Side-chain swaps in a minibinder against a DUF4489 protein

The target was a DUF4489 domain-containing protein, possibly a single domain of it, with this sequence: MSEIKELICDCDCDRHCDCCCDKSRDCECKLFCKCEKRKNIRPNRTTIKCGTPGSVTLPLATIAGTAYTVATVNVDTRGFENPCIKFEFASNINTTAAIISLNFQVFKQCKGQLTPIPVGPTWVFSRLVAITDSNTFTFFVCDCDICDEECCTYSVVATVAGVATVGVTAINNATLSAIVVDNSSCGC

The starting binder was a 92-residue miniprotein: GNYEIEELQNSDYVAVYRVYDDDNDMIVFVEKLEDSYRVVVIFDKDADKFEGMKNIDEFLDKYAYVEEIFDAESPEEALDKAMDLFEEKLSQ

The site was a largely nonpolar patch of target strands and loops, including Ala97 to Ser101, Ser126 to Ile131 and Gly162 to Thr165. All structures and outcomes here were computed rather than measured, so every statement about binding is a prediction. Each candidate was built on and compared with the incumbent, the best design so far. Swaps always refer to the binder.

With D57S, predicted binding got worse. Binder Asp57, in helix 2, had no steady target contact, and the serine candidate gave no reliable pose. The contacts did not explain the loss.

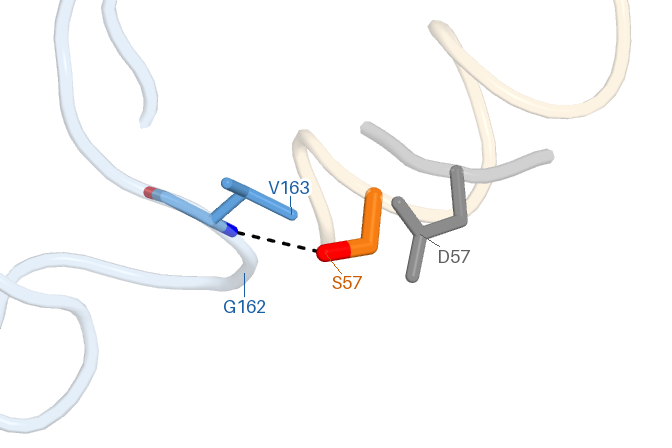
D57S near target Gly162 and Val163, with the old side chain gray, the new one orange and target residues blue. Only one of the repeated predictions is pictured each time, with dashes for its possible hydrogen bonds; the description keeps to bonds found in a majority of the models.

E51T was expected to weaken the complex greatly. Binder Glu51, in helix 1, had rested against target Arg127, and with threonine the model could not place the binder confidently. A shorter, uncharged side chain may have lost both reach and attraction to the arginine.

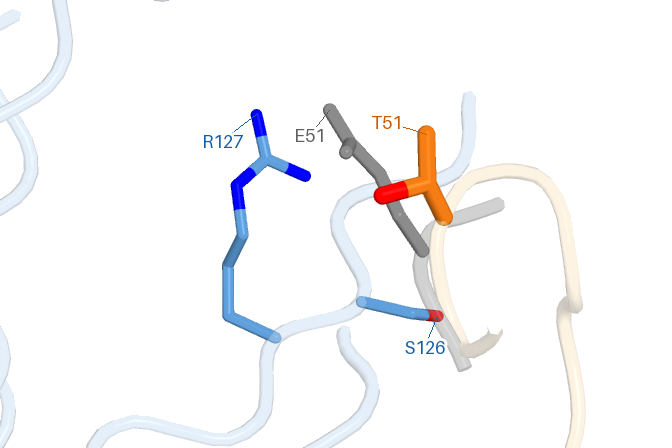
E51T laid onto the earlier pose, with target Ser126 and Arg127.

Making Q9D sent predicted binding sharply down. Binder Gln9, in strand 1, had lain against target Ala97 and Ile131, while aspartate left the pose uncertain. A charge beside these nonpolar residues was probably costly.

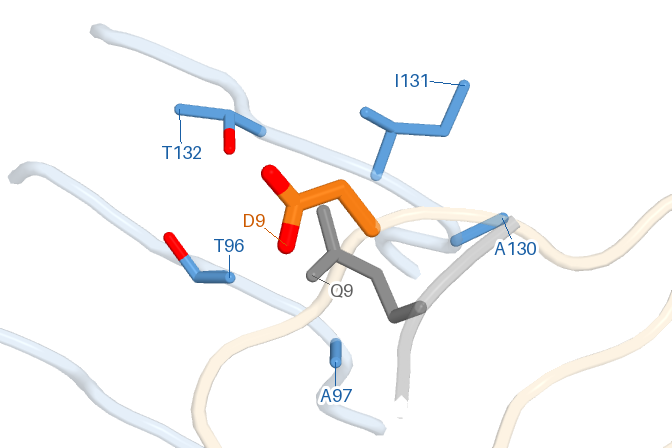
Q9D laid onto the earlier pose, with target Ala97 and Ile131.

For G52W, the computed verdict was strongly detrimental. Binder Gly52, in helix 1, had only grazed target Val124 and Ser126, and no dependable pose emerged with tryptophan. There may have been no room for so large a ring.

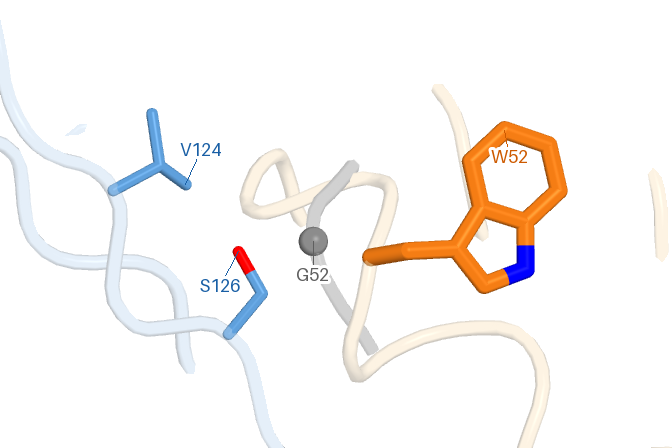
G52W laid onto the earlier pose, with target Val124 and Ser126.

The predicted affinity of V14L came out far behind the incumbent's. Binder Val14, in strand 2, had brushed target Ala97, Thr165 and Val166, whereas leucine gave no trustworthy placement. The smaller, beta-branched valine perhaps fitted this strand better.

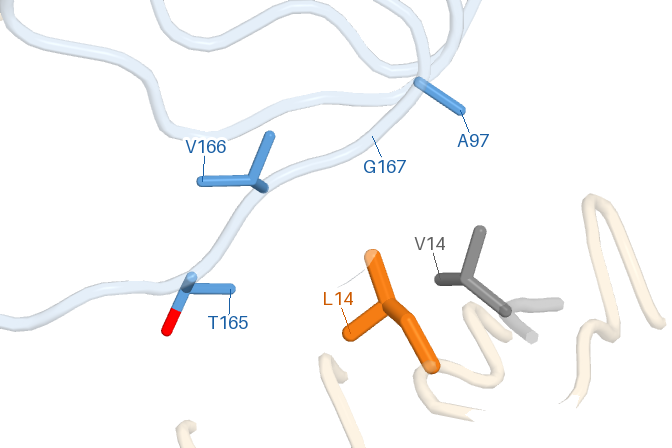
V14L with target Ala97, Thr165 and Val166.

Carrying R38L+F50I+L60Y+E67Y, the binder was predicted to bind far worse, and its pose was unresolved. Binder Phe50, in helix 1, had packed against target Ile99, Ile100, Ser101, Ser126 and Arg127. Binder Arg38 had skimmed target Ala164 and Thr165, and binder Leu60 and Glu67 had no steady contact. Losing the ring was a plausible cause, though no swap was isolated.

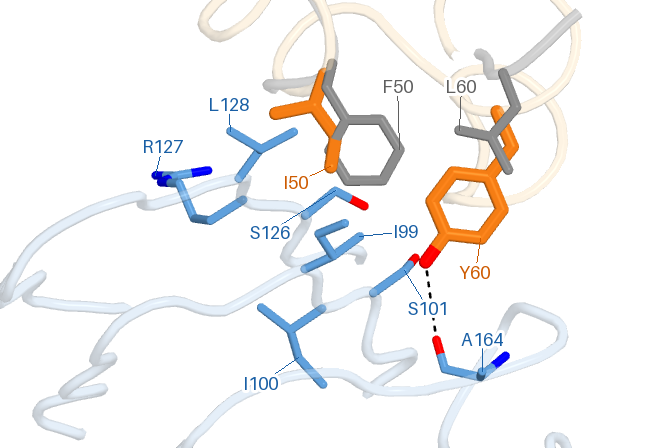
F50I+L60Y with target Ile99, Ser126 and Arg127.

With Q9F+E31Q+D57S+E67F, predicted binding got far better, and this candidate became the incumbent. Binder Phe9 kept glutamine's contacts with target Ala97 and Ile131 and added Thr96. In strand 3, where glutamate had made only glancing contact, binder Gln31 hydrogen-bonded to the backbone of target Thr165 and Gly167 and leaned on Val166. An amide can donate such bonds, which a carboxylate cannot. Binder Phe67, in strand 5, reached target Val163, while binder Ser57 just grazed Gly162 and Val163.

Elsewhere, binder Val40 met target Ile99, binder Leu60 met target Val163, and binder Gly52 formed a backbone hydrogen bond with target Ser126. Binder Ile42, Ala47 and Phe59 lost their hold on target Leu128. No single swap could take the credit, and D57S had been unfavorable alone.

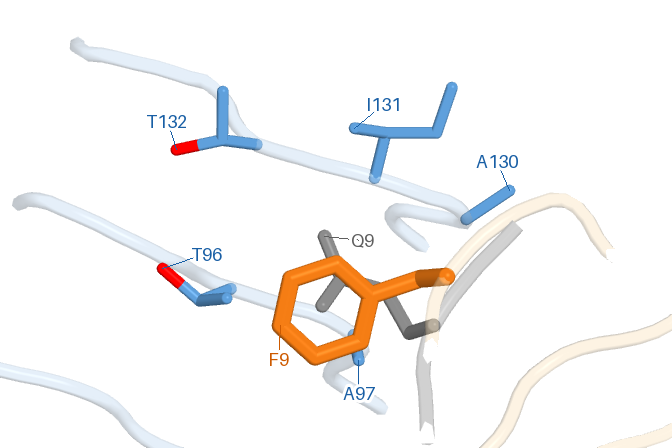
Q9F with target Thr96, Ala97 and Ile131.

V16S was expected to strengthen the complex, and it was carried forward. Binder Val16, in strand 2, had touched target Ala97 and Ala130. Serine gave up Ala97 but stayed against Ala130 and hydrogen-bonded to its backbone. The small hydroxyl seemed to satisfy a polar group that valine could only cover.

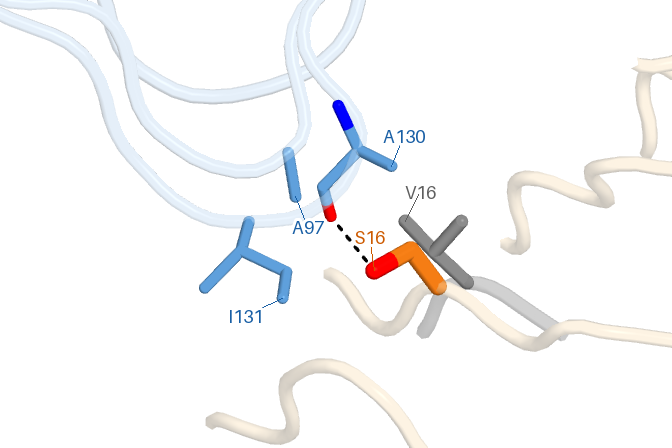
V16S with target Ala97 and Ala130.

Making I56K sent predicted binding up, and the swap joined the incumbent. Binder Ile56, in helix 2, had contacted target Ser101, Gly162 and Val163, while lysine lay against Ser126 instead. Binder Val14 gained target Leu60 and Val168, but binder Leu8, Phe9 and Tyr13 lost target Ile131, Ala97 and Leu60, respectively. With no salt bridge seen, the benefit may have come from this resettling.

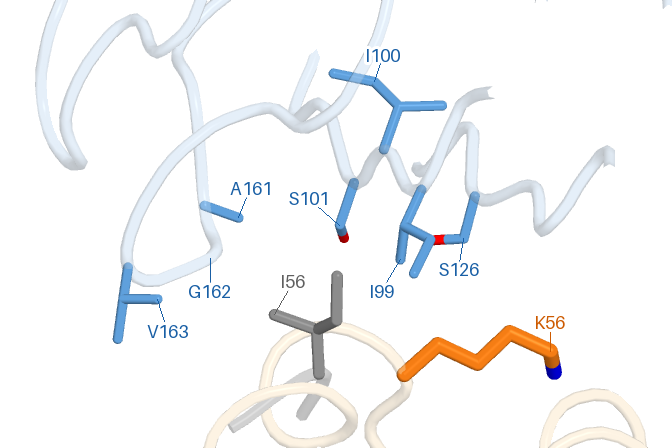
I56K with target Ser101, Ser126, Gly162 and Val163.

For L8F+Q31A+L60F+F67Y, the computed verdict was strongly detrimental, with no reliable pose. Alanine could not keep binder Gln31's hydrogen bond to target Gly167. Binder Leu60, in helix 2, had nestled among target Ile99, Val163 and Val166, where a ring might crowd. Binder Phe67 had rested on target Val163, and binder Leu8 had only brushed target Ala130 and Ile131. Their effects could not be separated.

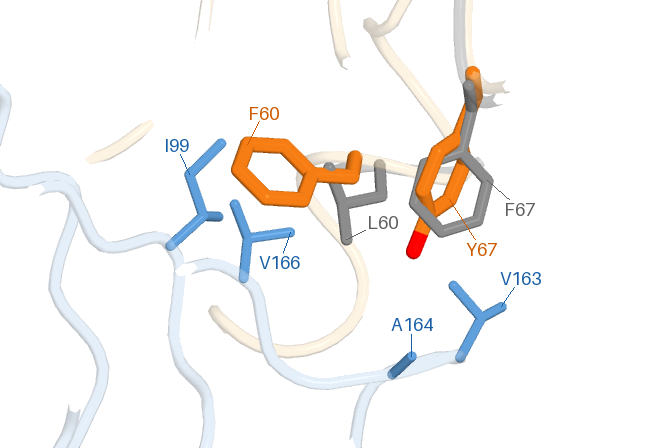
L60F+F67Y laid onto the earlier pose, with target Ile99, Val163 and Val166.

The predicted affinity of F29Y+R38Q+F50D+L60Q came out far behind, and the placement was uncertain. Binder Phe29, in strand 3, had covered target Ala97, Ala98, Ile99, Ala130 and Val166, while binder Arg38 had grazed target Ala61 and Ala164. Binder Phe50 had lain along target Ser126, Arg127 and Leu128. Replacing it and binder Leu60 with polar residues probably removed important nonpolar packing.

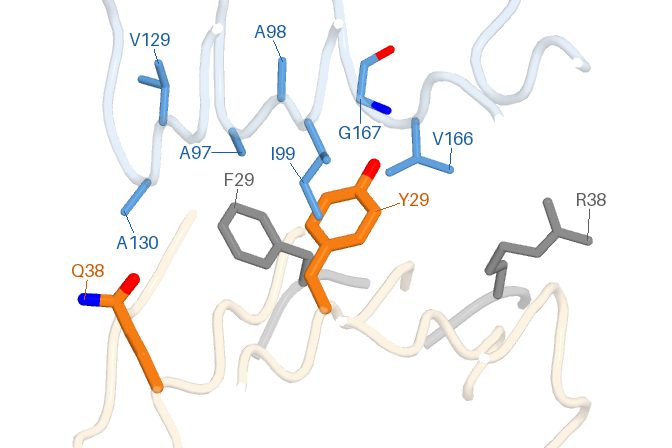
F29Y+R38Q with target Ala97, Ile99, Ala130 and Val166.

Carrying F29S+K32R+S57N+L60K, the binder was predicted to bind far worse and found no convincing pose. Binder Lys32 had lightly touched target Leu60, and binder Ser57 had sat against target Ala161. The likelier causes were removing binder Phe29's ring and putting a charge in binder Leu60's nonpolar niche, though neither was tested alone.

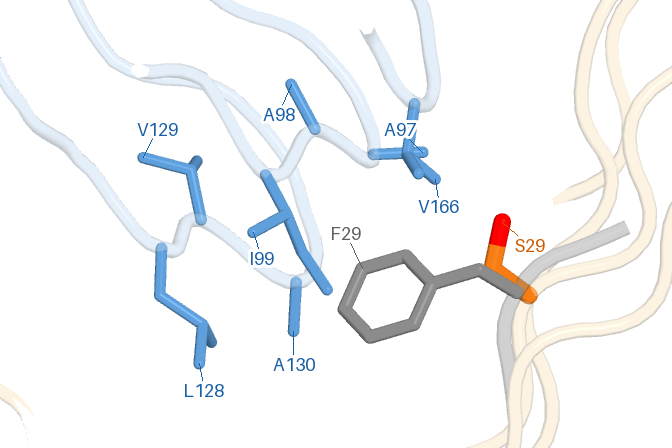
F29S laid onto the earlier pose, with target Ala97, Ile99, Ala130 and Val166.

With L8D+A47K+F50L+L60E, predicted binding got far worse, again without a dependable pose. Binder Leu8 and Ala47 had been marginal contacts, near target Ile131 and Leu128 respectively. Charges there or at binder position 60 may have suited the nonpolar surface poorly, and leucine may not have matched the reach of binder Phe50.

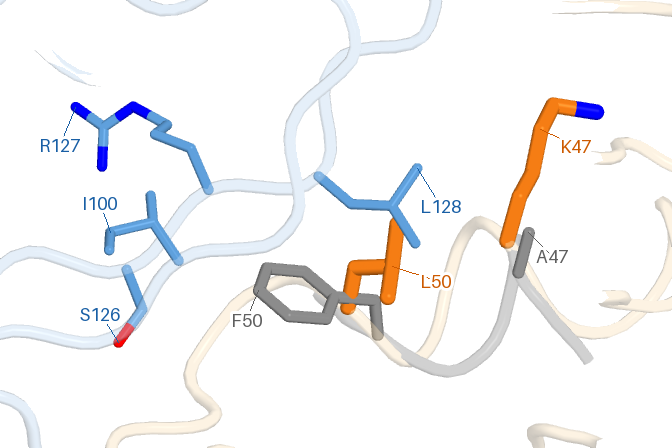
F50L+A47K laid onto the earlier pose, with target Ser126, Arg127 and Leu128.

I27G was expected to leave the complex about as strong, so the incumbent stayed. Binder Ile27, in strand 3, had only grazed target Ala130, and glycine made no steady contact. Binder Phe9 gained target Thr132, while binder Phe29 and Phe59 lost target Ala98 and Ile99, respectively. The isoleucine apparently contributed little to the interface.

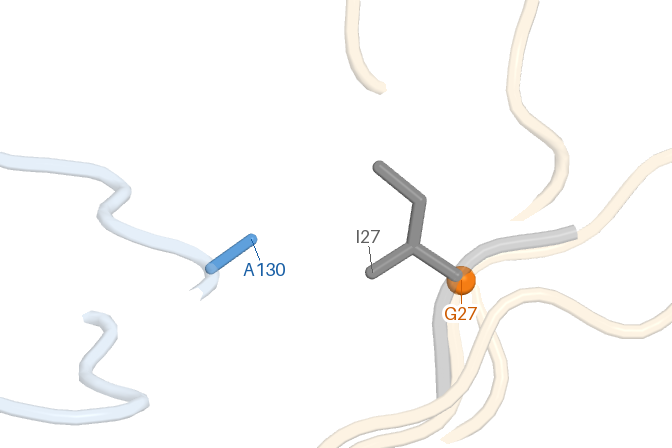
I27G with target Ala130.

Making F29L sent predicted binding down. Leucine kept target Ala97, Ile99 and Val166 but lost the ring's contacts with Ala98 and Ala130. Binder Val14 also lost target Leu60, and new packing by binder Leu8 and Gln31 did not compensate. The patch seemed to favor a broad, flat side chain.

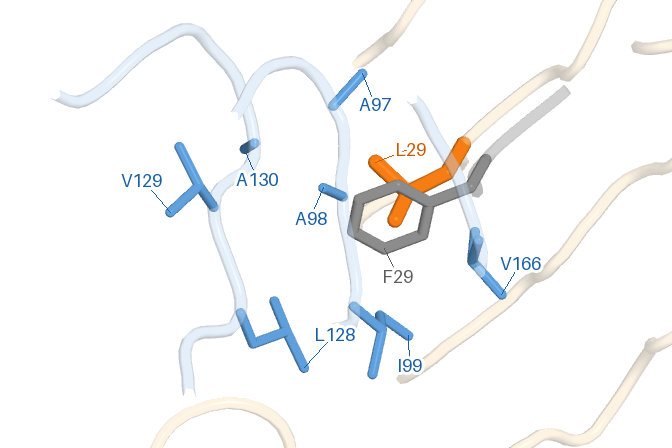
F29L with target Ala97, Ala98, Ile99, Ala130 and Val166.

For F29Y alone, the computed verdict was inconsequential, and the incumbent stayed. Tyrosine kept all of phenylalanine's contacts and added packing and a hydrogen bond to the backbone of target Val129, while binder Ala47 met target Leu128. The bond perhaps only repaid the cost of burying a hydroxyl. This suggested that the earlier loss with F29Y involved its companion swaps.

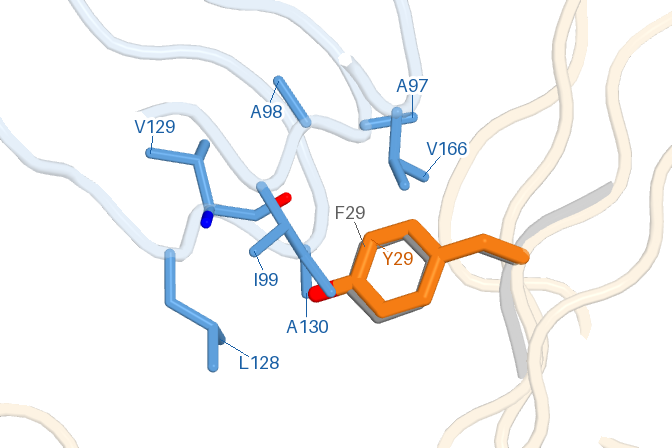
F29Y with target Ala97, Ile99, Val129 and Ala130.

The best design overall carried Q9F+V16S+E31Q+I56K+D57S+E67F. It was predicted to bind far better than the start, with a confidently modelled interface. Its sequence was: GNYEIEELFNSDYVASYRVYDDDNDMIVFVQKLEDSYRVVVIFDKDADKFEGMKNKSEFLDKYAYVFEIFDAESPEEALDKAMDLFEEKLSQ

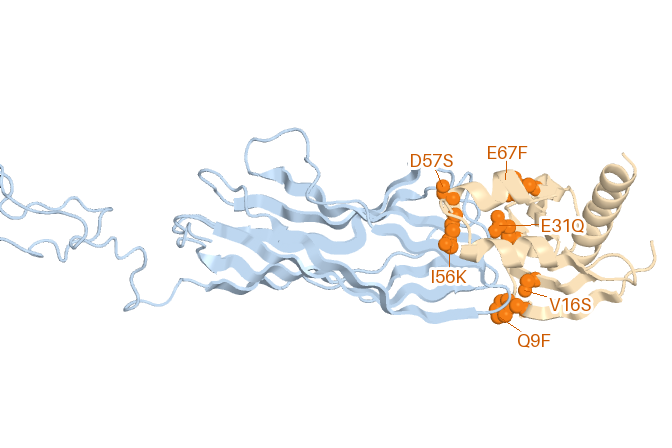
The final complex, with the target pale blue, the binder pale orange and side chains that differ from the start as orange spheres.

The predictions favored an aromatic ring at binder position 29, over target Ala97 to Ile99, and a small hydroxyl at 16, bonding to the backbone of target Ala130. They also favored valine at binder position 14, glutamate at 51 and lysine at 56, beside target Ser126. Evidence from grouped swaps was less certain. It supported binder Phe9 on target Ile131, binder Phe67 on target Val163, binder Gln31 bonding to target Gly167, binder Phe50 along target Ser126 to Leu128, and binder Leu60 among target Ile99, Val163 and Val166. The predictions argued against a large ring at binder position 52, a smaller side chain at 29, aspartate at 9 and, more tentatively, polar or aromatic replacements at 60.